# A nanobody against a Roseobacteraceae Hpt domain-containing protein

Target sequence: MCRQISRSPLQRLLVAIGGGRDDLDELRSEYLSMAPELVQRLIGAHARGDLETLRITAHELKYNARDFGAEDLADLCEALERRARQGADIDRGELDKIAAAEENARVLLARLDLSDV

Starting nanobody: QVQLQESGGGLVQPGGSLRLSCAASGSIFRIYAMGWYRQTPGNQRELVATIYSSGTTNYADSLKGRFTISRENAENTVYLQMNSLKPEDTAIYYCKYLARHDEGYMTTYWGQGTQVTVSS

Computed backbone of the complex, before any changes:
Amino acid sequence: MCRQISRSPLQRLLVAIGGGRDDLDELRSEYLSMAPELVQRLIGAHARGDLETLRITAHELKYNARDFGAEDLADLCEALERRARQGADIDRGELDKIAAAEENARVLLARLDLSDV
Amino acid sequence: QVQLQESGGGLVQPGGSLRLSCAASGSIFRIYAMGWYRQTPGNQRELVATIYSSGTTNYADSLKGRFTISRENAENTVYLQMNSLKPEDTAIYYCKYLARHDEGYMTTYWGQGTQVTVSS
Repeated sequence: MCRQISRSPLQRLLVAIGGGRDDLDELRSEYLSMAPELVQRLIGAHARGDLETLRITAHELKYNARDFGAEDLADLCEALERRARQGADIDRGELDKIAAAEENARVLLARLDLSDV
Repeated sequence: QVQLQESGGGLVQPGGSLRLSCAASGSIFRIYAMGWYRQTPGNQRELVATIYSSGTTNYADSLKGRFTISRENAENTVYLQMNSLKPEDTAIYYCKYLARHDEGYMTTYWGQGTQVTVSS
């Protein structure tokens, strides 16, 4: 499956912050640091059966991923958030997909030339 | 609802100092950048200084050395120390926060502005 960073959300974010590419680069750096930590929190919460932490963490990662155009990751997080809210059983495979999508998005976003946004 | 409250503006003689502060309240999940801009009549707002969550600072070239931006992490407060003030620094000073709302969206918040007047 092809995984890529959508440019449209980044363009909206750049407009919202006033067009400063230095600001966008700082926001990217914050995302790249935070996203792997959120994935580890999801894994820990699942292992403990802590659905509330799972839901909140999925919610947070979803919006961060959307801001940076990691649409596949965002969609997976939205589905996880919905299942956790409904009290549904969540298997480890769903978290493994999120972890893989986060790693892929992280690599692509780190390489992205922000001058092209 | 997010609100930014500026304080510290006023009238000062040339060569004097002022310290501006701006505090944020309301539904803010995370603050990514805090900054100061200024505006004179007939002109667009211009950057004065920005401080990022990383601690990185950025200053307008013309103001380097006279103004210092700093933050108080525990109180969501940004400061601008303005030294060696000149009549040309007379302007409305606005704080700007770049932040994620509790509902998840990223946005920019602006204060209402505080007048700084430097005159003899």

The site on this Hpt domain-containing protein was a helical surface with a markedly acidic character. Target Asp23, Glu26 and Glu30 lined one stretch, and His59, Glu60, Tyr63, Asn64 and Asp67 another, while Leu13, Ala16, Ile17, Leu27 and Phe68 supplied hydrophobic surface. Numbering runs sequentially along each chain, without an antibody scheme.

At the start, the nanobody's CDR1 reached target Leu27, Glu30 and Glu60, CDR2 lay against Asp23 and Glu26, and CDR3 extended from Leu13 and Ile17 to Asn64 and Asp67. Every structure and binding effect described here was computed, not measured.

## CDR3 at target Asn64 and Asp67

The first trial made Arg100→Lys in CDR3, and its predicted effect on binding was severely detrimental. The arginine had formed a salt bridge with target Asp67 and a hydrogen bond with Asn64, whereas the lysine variant could not be placed reliably. Lysine keeps the charge, so the shape and multiple hydrogen-bond donors of the guanidinium group probably mattered too.

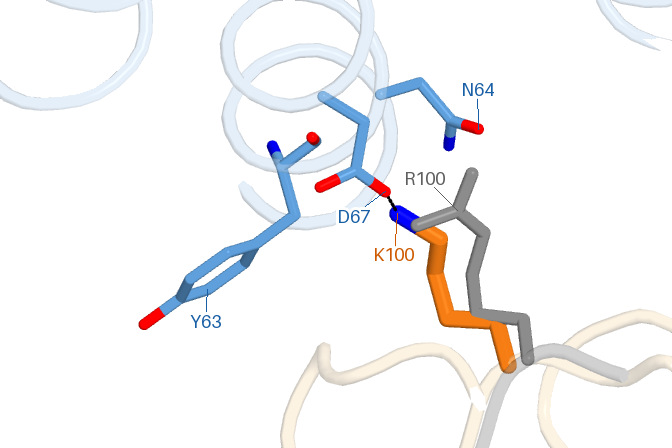
Binder Arg100→Lys beside target Tyr63, Asn64 and Asp67, with the old side chain in gray, the new one in orange and target residues in blue. Only one of the repeated predictions is pictured each time, with dashes for its possible hydrogen bonds; a bond that most other predictions lack is treated as absent in the text.

For Thr56→Ser + Arg100→Tyr, the computed consequence was a loss in complex formation. Binder Thr56, in CDR2, had only grazed target Glu26, while Arg100 had held a salt bridge that tyrosine cannot make. That makes position 100 the likelier cause, although the substitutions came together and yielded no dependable structure.

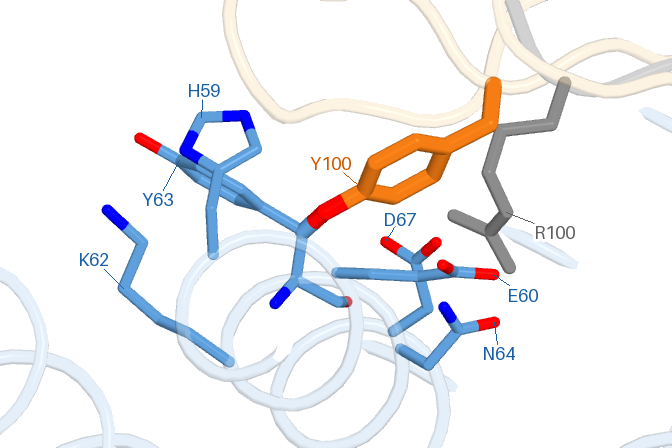
Binder Arg100→Tyr with target His59, Glu60, Lys62, Tyr63, Asn64 and Asp67.

## CDR2 along the acidic helix

For the binder carrying Tyr52→Ile + His101→Leu, predicted association was favored over the starting design, and the pair became the best design so far. Binder Tyr52 had hydrogen-bonded to target Asp23 and rested on Glu26; isoleucine gave up the bond and packed against both residues and Leu27. Position 101 made no lasting contact in either form.

The nanobody also shifted. Its Arg30 exchanged a salt bridge to target Glu60 for a hydrogen bond to Asn64, and its Tyr32 gained a bond to Asp67, while its Leu98 left Leu27 and its Thr108 lost a bond to the Ala16 backbone. The smaller side chain at 52 may have allowed this reseating.

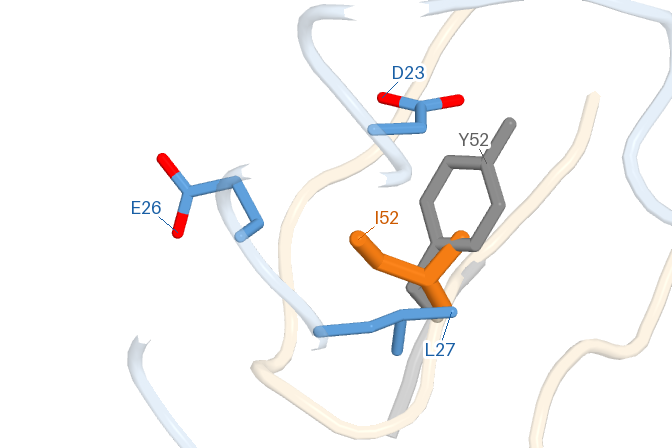
Binder Tyr52→Ile against target Asp23, Glu26 and Leu27, with the old binder superposed on the new pose.

Next to this new best, the Ile52→Ser + Ser53→His variant was predicted to bind far worse. No credible pose remained. Serine offers little of the surface that binder Ile52 had laid against the helix, and histidine may have been too bulky where Ser53 had hydrogen-bonded to target Glu30. Either could have been responsible.

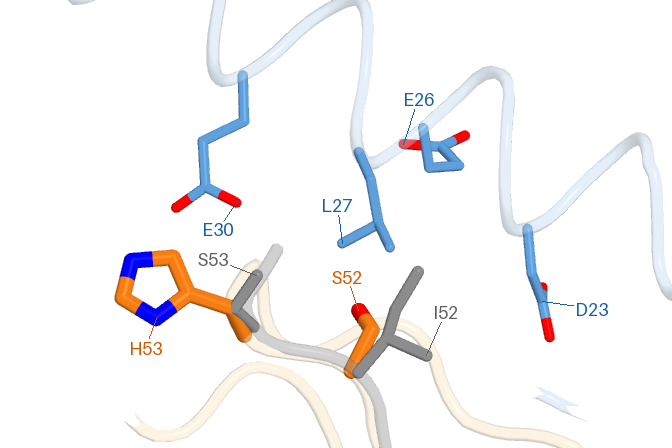
Binder Ile52→Ser + Ser53→His, superposed on the earlier pose, with target Asp23, Glu26, Leu27 and Glu30.

## CDR1 and its neighboring loops

With Arg30→Ile, the binder was expected to hold the target less tightly. This CDR1 arginine had linked both sides of the site, through a salt bridge to target Glu30 and a hydrogen bond to Asn64. Isoleucine, short and nonpolar, could make neither and only brushed Asn64.

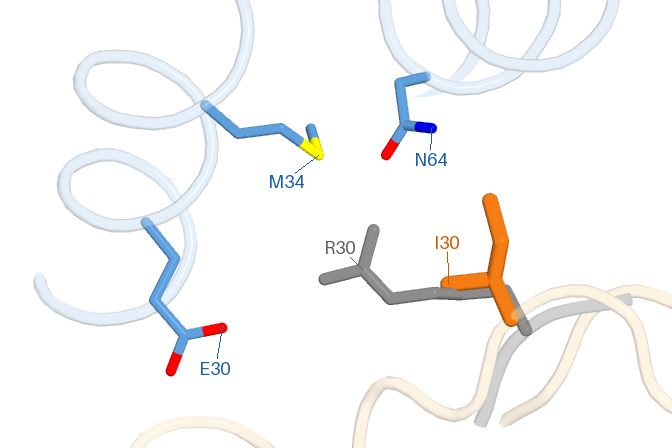
Binder Arg30→Ile near target Glu30, Met34 and Asn64.

When Phe29→Gln + Tyr32→Asp was made, modelled binding became far worse. Binder Phe29 had rested on target His59 and Glu60, and Tyr32 had packed among Leu13, Leu27, Asp67 and Phe68 while hydrogen-bonding to Asp67. The variant had no trustworthy placement. A carboxylate among hydrophobic residues and beside another acid is a plausible culprit, though both rings were removed at once.

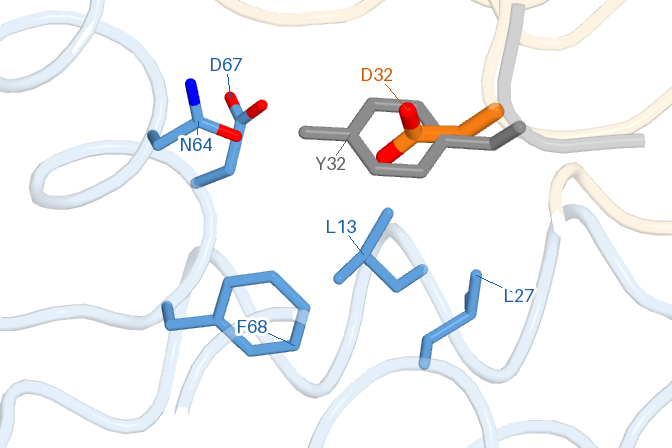
Binder Tyr32→Asp among target Leu13, Leu27, Asn64, Asp67 and Phe68.

The predicted effect of Ser54→Arg + Thr56→Asn was about neutral, and the pair was not kept. In CDR2, the arginine lay more fully against target Glu26 and Glu30 than serine had, but formed no salt bridge. Asparagine, like threonine, merely skimmed Asp23 and Glu26. Positive charge near these acids was apparently not enough.

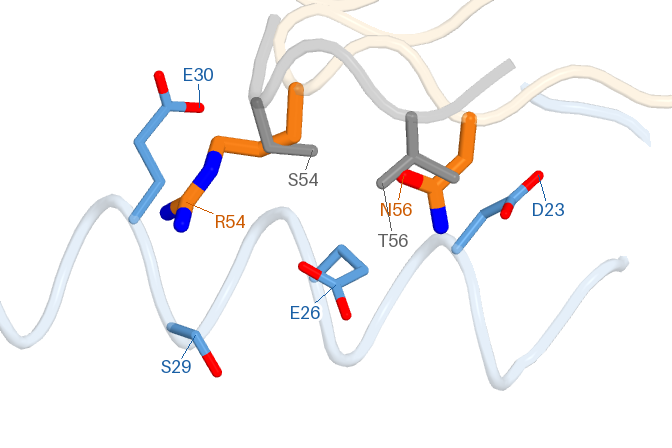
Binder Ser54→Arg + Thr56→Asn along target Asp23, Glu26, Ser29 and Glu30.

Ala33→Trp + Arg100→Ile brought a computed loss in complex formation. Binder Ala33 had scarcely reached target Ile17, whereas tryptophan packed against Ile17 and Asp23 and hydrogen-bonded to the latter. Isoleucine at 100 kept contact with target Tyr63 but lost the Asp67 salt bridge. The pose moved too, with binder Tyr32 switching from Asp67 to Asn64 and binder Arg30 from Asn64 to Glu60. The new packing seemingly could not repay both lost links to Asp67.

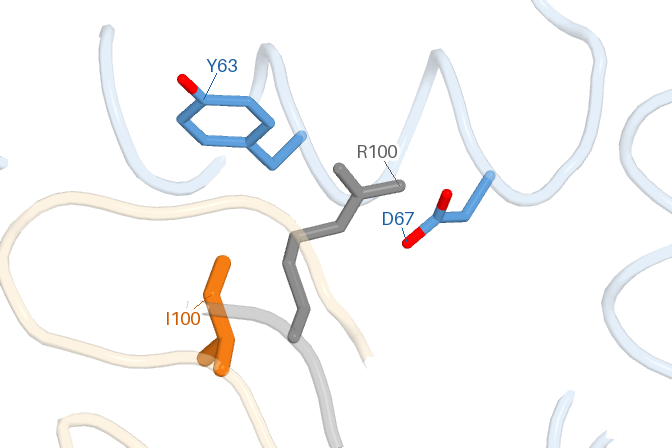
Binder Arg100→Ile beside target Tyr63 and Asp67.

For the binder carrying Arg30→Tyr, modelled association was disfavored relative to the best design so far. Tyrosine still reached target Glu30, but a hydrogen bond replaced the salt bridge and the bond to Asn64 disappeared. Together with the isoleucine result, this suggested that position 30 benefited from a long, positively charged side chain.

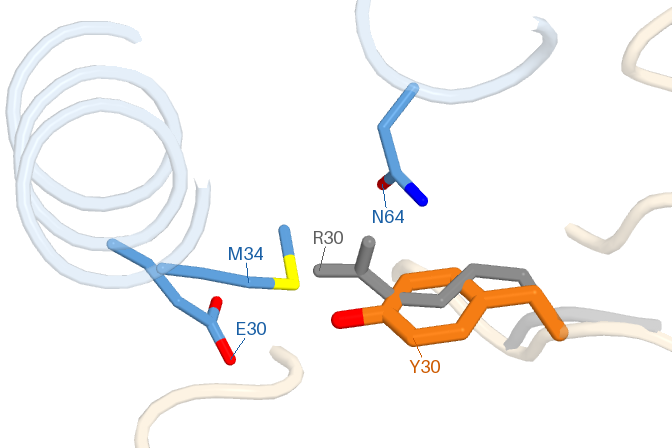
Binder Arg30→Tyr near target Glu30, Met34 and Asn64.

Compared with the best design so far, the Tyr32→Phe + Lys96→Arg variant was predicted to bind worse. Phenylalanine stayed against target Leu13 and Asp67 but lost the hydrogen bond and the contacts with Leu27 and Phe68. In CDR3, Lys96 had hydrogen-bonded to the backbone of target Ala16, while arginine only leaned on that residue. Two polar links went together, so their costs could not be separated.

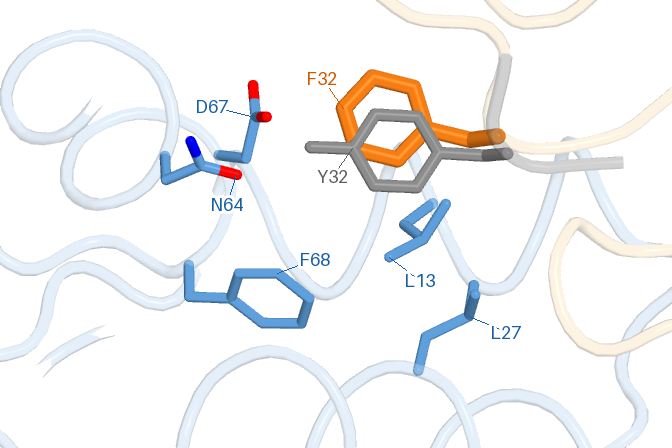
Binder Tyr32→Phe among target Leu13, Leu27, Asn64, Asp67 and Phe68.

## CDR3 around target Tyr63

With Phe29→Tyr + Arg100→Glu, the binder was expected to bind much less tightly. Phe29 had lain on target His59 and Glu60, and Arg100 on Tyr63 and Asp67, but the variant's position was too uncertain to assign contacts. Repulsion between the new glutamate and target Asp67 is a likelier explanation than the added hydroxyl.

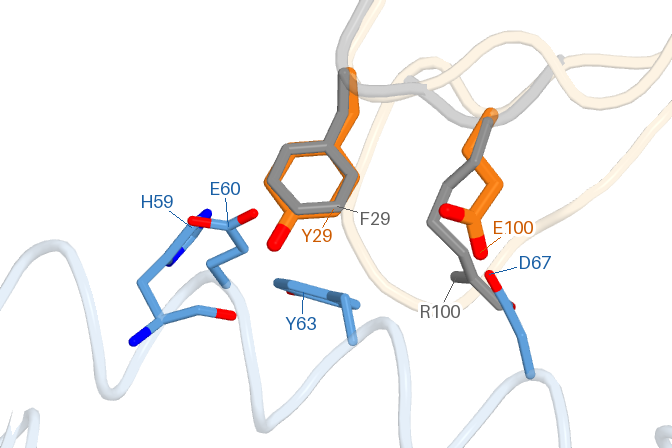
Binder Phe29→Tyr + Arg100→Glu, superposed on the earlier pose, with target His59, Glu60, Tyr63 and Asp67.

When Leu98→Met + Arg100→Leu was made, predicted binding fell steeply. Binder Leu98 had packed against target Ala16, and without a reliable pose the effect of methionine was unclear. Leucine at 100 could not supply the Asp67 salt bridge. Every variant lacking Arg100 had fared worse, although only the lysine trial changed it alone.

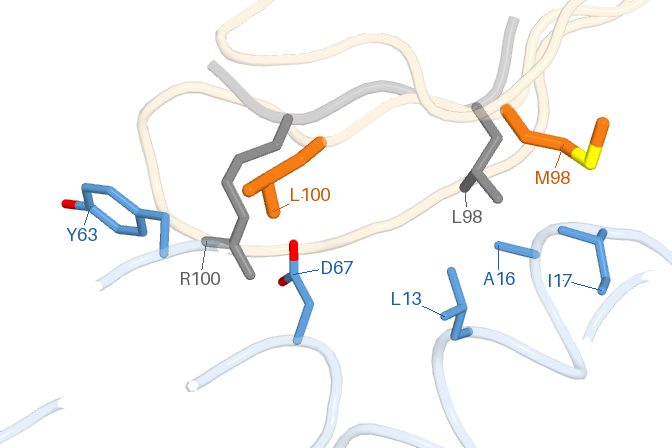
Binder Leu98→Met + Arg100→Leu with target Leu13, Ala16, Ile17, Tyr63 and Asp67.

The computed effect of Glu103→Asp on binding was favorable, and the substitution was carried forward. Glutamate had hydrogen-bonded to target Tyr63, which the shorter aspartate hardly touched. The contacts do not explain this gain.

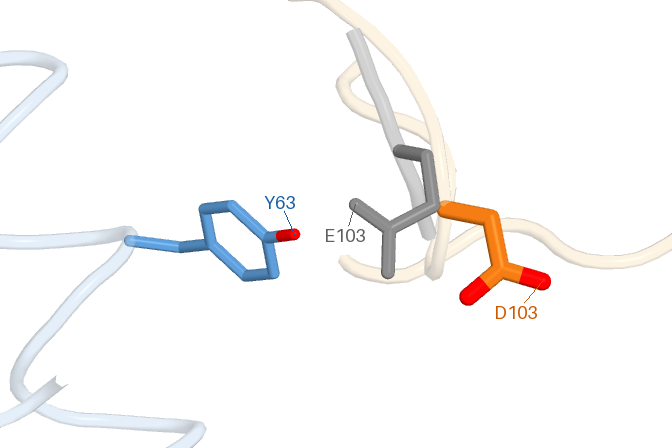
Binder Glu103→Asp beside target Tyr63.

## CDR2 at target Asp23 and Glu26

The reversion Ile52→Tyr caused a large predicted loss in complex formation. Isoleucine had been packing against target Asp23 and Glu26, and tyrosine added a hydrogen bond to Asp23 and contact with Leu27. However, the nanobody shifted, and its Arg30 abandoned target Glu30 and Asn64 for Glu60. This trial isolated position 52 and suggested that richer local contacts can come at the expense of the overall fit.

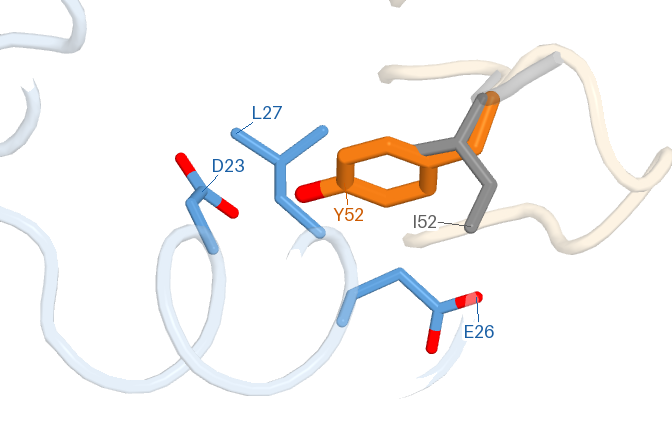
Binder Ile52→Tyr against target Asp23, Glu26 and Leu27, with the old binder superposed on the new pose.

For the binder carrying Ile52→Phe + Thr56→Ser, modelled association was strongly disfavored. Serine preserved the hydrogen bond that Thr56 by then made to target Glu26, and phenylalanine added contact with Leu27. Again the pose moved. Binder Lys96 and Leu98 gained contacts with target Ile17, but Arg30 lost Glu30 and Asn64, and Tyr32 lost Leu13. The resemblance to the tyrosine result pointed to ring bulk at 52 as the problem.

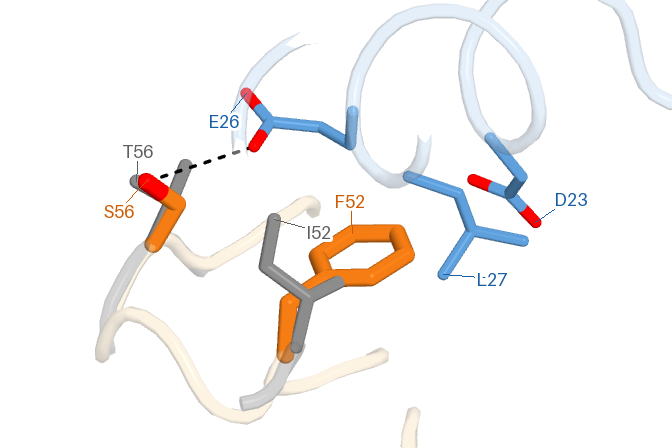
Binder Ile52→Phe + Thr56→Ser with target Asp23, Glu26 and Leu27, the old binder superposed on the new pose.

## CDR1 and CDR3 from target His59 to Phe68

Next to the best design so far, the Phe29→Ser + Asp102→Glu variant was predicted to bind better, and both substitutions were kept. Serine gave up the ring's packing against target His59, Glu60 and Tyr63. The backbone hydrogen bond at binder position 102 moved from target Tyr63 to His59, and binder Arg100 regained its bond to Asn64. Removing the ring may have given CDR3 room, but neither change was tested alone.

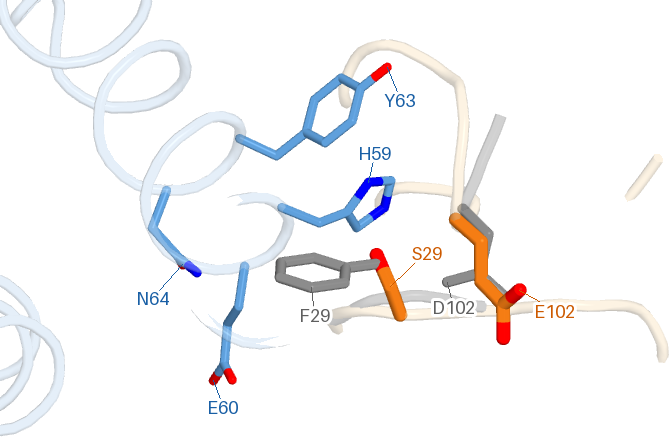
Binder Phe29→Ser + Asp102→Glu with target His59, Glu60, Tyr63 and Asn64.

With Tyr32→Phe alone, the binder was expected to hold the target far less tightly. As before, the ring stayed on target Leu13 and Asp67 but lost Leu27, Phe68 and the Asp67 hydrogen bond. The backbone bond between binder Glu102 and target His59 also went. The hydroxyl was the only chemical difference, and it probably both engaged Asp67 and held the ring in place.

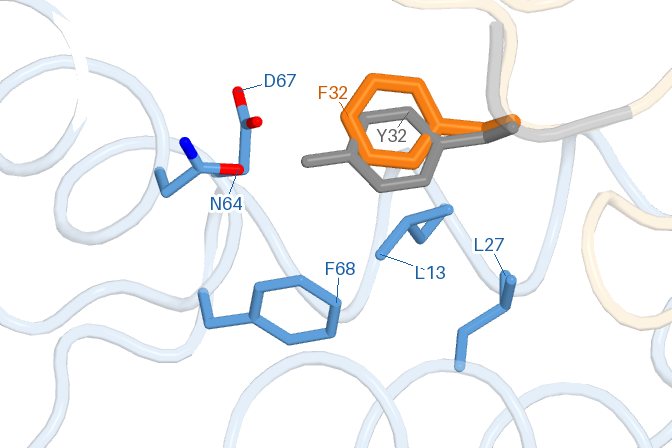
Binder Tyr32→Phe with target Leu13, Leu27, Asn64, Asp67 and Phe68.

## The base of CDR3

When Thr107→Gly + Thr108→Pro was made, predicted binding improved, and the pair was retained. Binder Thr108 had only grazed target Ala16, and neither Thr107 nor the new residues touched the target consistently. Elsewhere, binder Leu98 lost contact with target Leu13, and binder Met106 with target Pro9. The contacts do not account for the gain, though glycine and proline may have altered the loop's preferred shape.

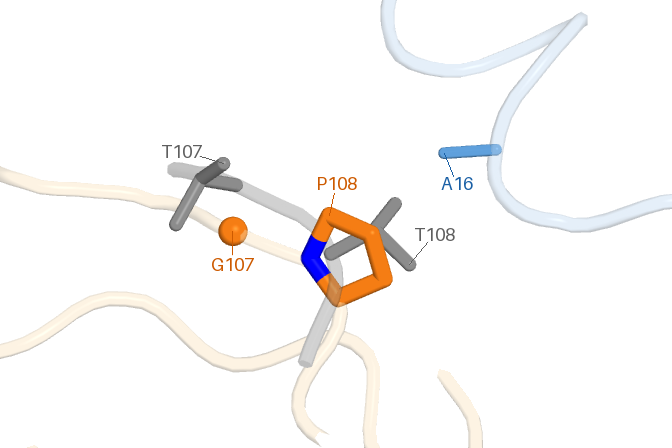
Binder Thr107→Gly + Thr108→Pro near target Ala16.

## The whole interface

The best design overall carried Phe29→Ser + Tyr52→Ile + His101→Leu + Asp102→Glu + Glu103→Asp + Thr107→Gly + Thr108→Pro. It was predicted to bind far better than the starting nanobody, with a confidently modelled interface.

Final sequence: QVQLQESGGGLVQPGGSLRLSCAASGSISRIYAMGWYRQTPGNQRELVATIISSGTTNYADSLKGRFTISRENAENTVYLQMNSLKPEDTAIYYCKYLARLEDGYMGPYWGQGTQVTVSS

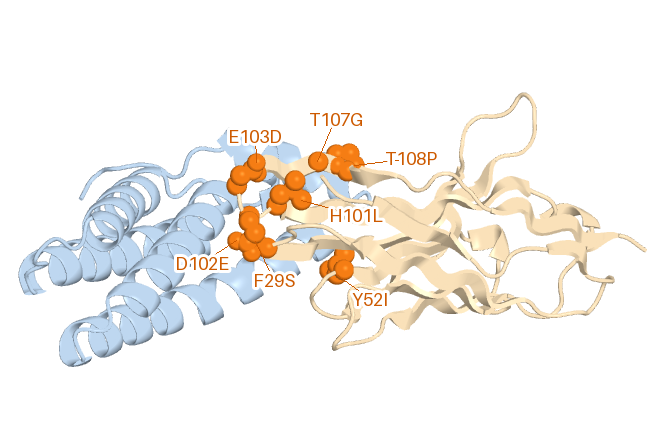
The final complex, with the target in pale blue, the binder in pale orange and side chains that differ from the start as orange spheres.

The predictions favored a binder built around four positions. Arg100 and Tyr32 both engaged target Asp67, one by a salt bridge and the other by a hydrogen bond, with the tyrosine ring seated among target Leu13, Leu27 and Phe68. Binder Arg30 paired with target Glu30, and a compact hydrophobic isoleucine at 52 lay against Asp23 and Glu26.

Around these, binder Ser53, Ser54, Thr56 and Asn58 offered small polar groups to the acidic helix. Binder Lys96 and Leu98 met target Ala16, Met106 covered target Arg12, Leu13 and Asp67, and Glu102 and Asp103 made backbone hydrogen bonds with target His59 and Tyr63. These supporting roles were less thoroughly tested.

The predictions argued against replacing either arginine, even with lysine at 100, against removing the Tyr32 hydroxyl, and against an aromatic ring at 52. They favored keeping the polar links to target Glu30 and Asp67 in register over simply adding contacts.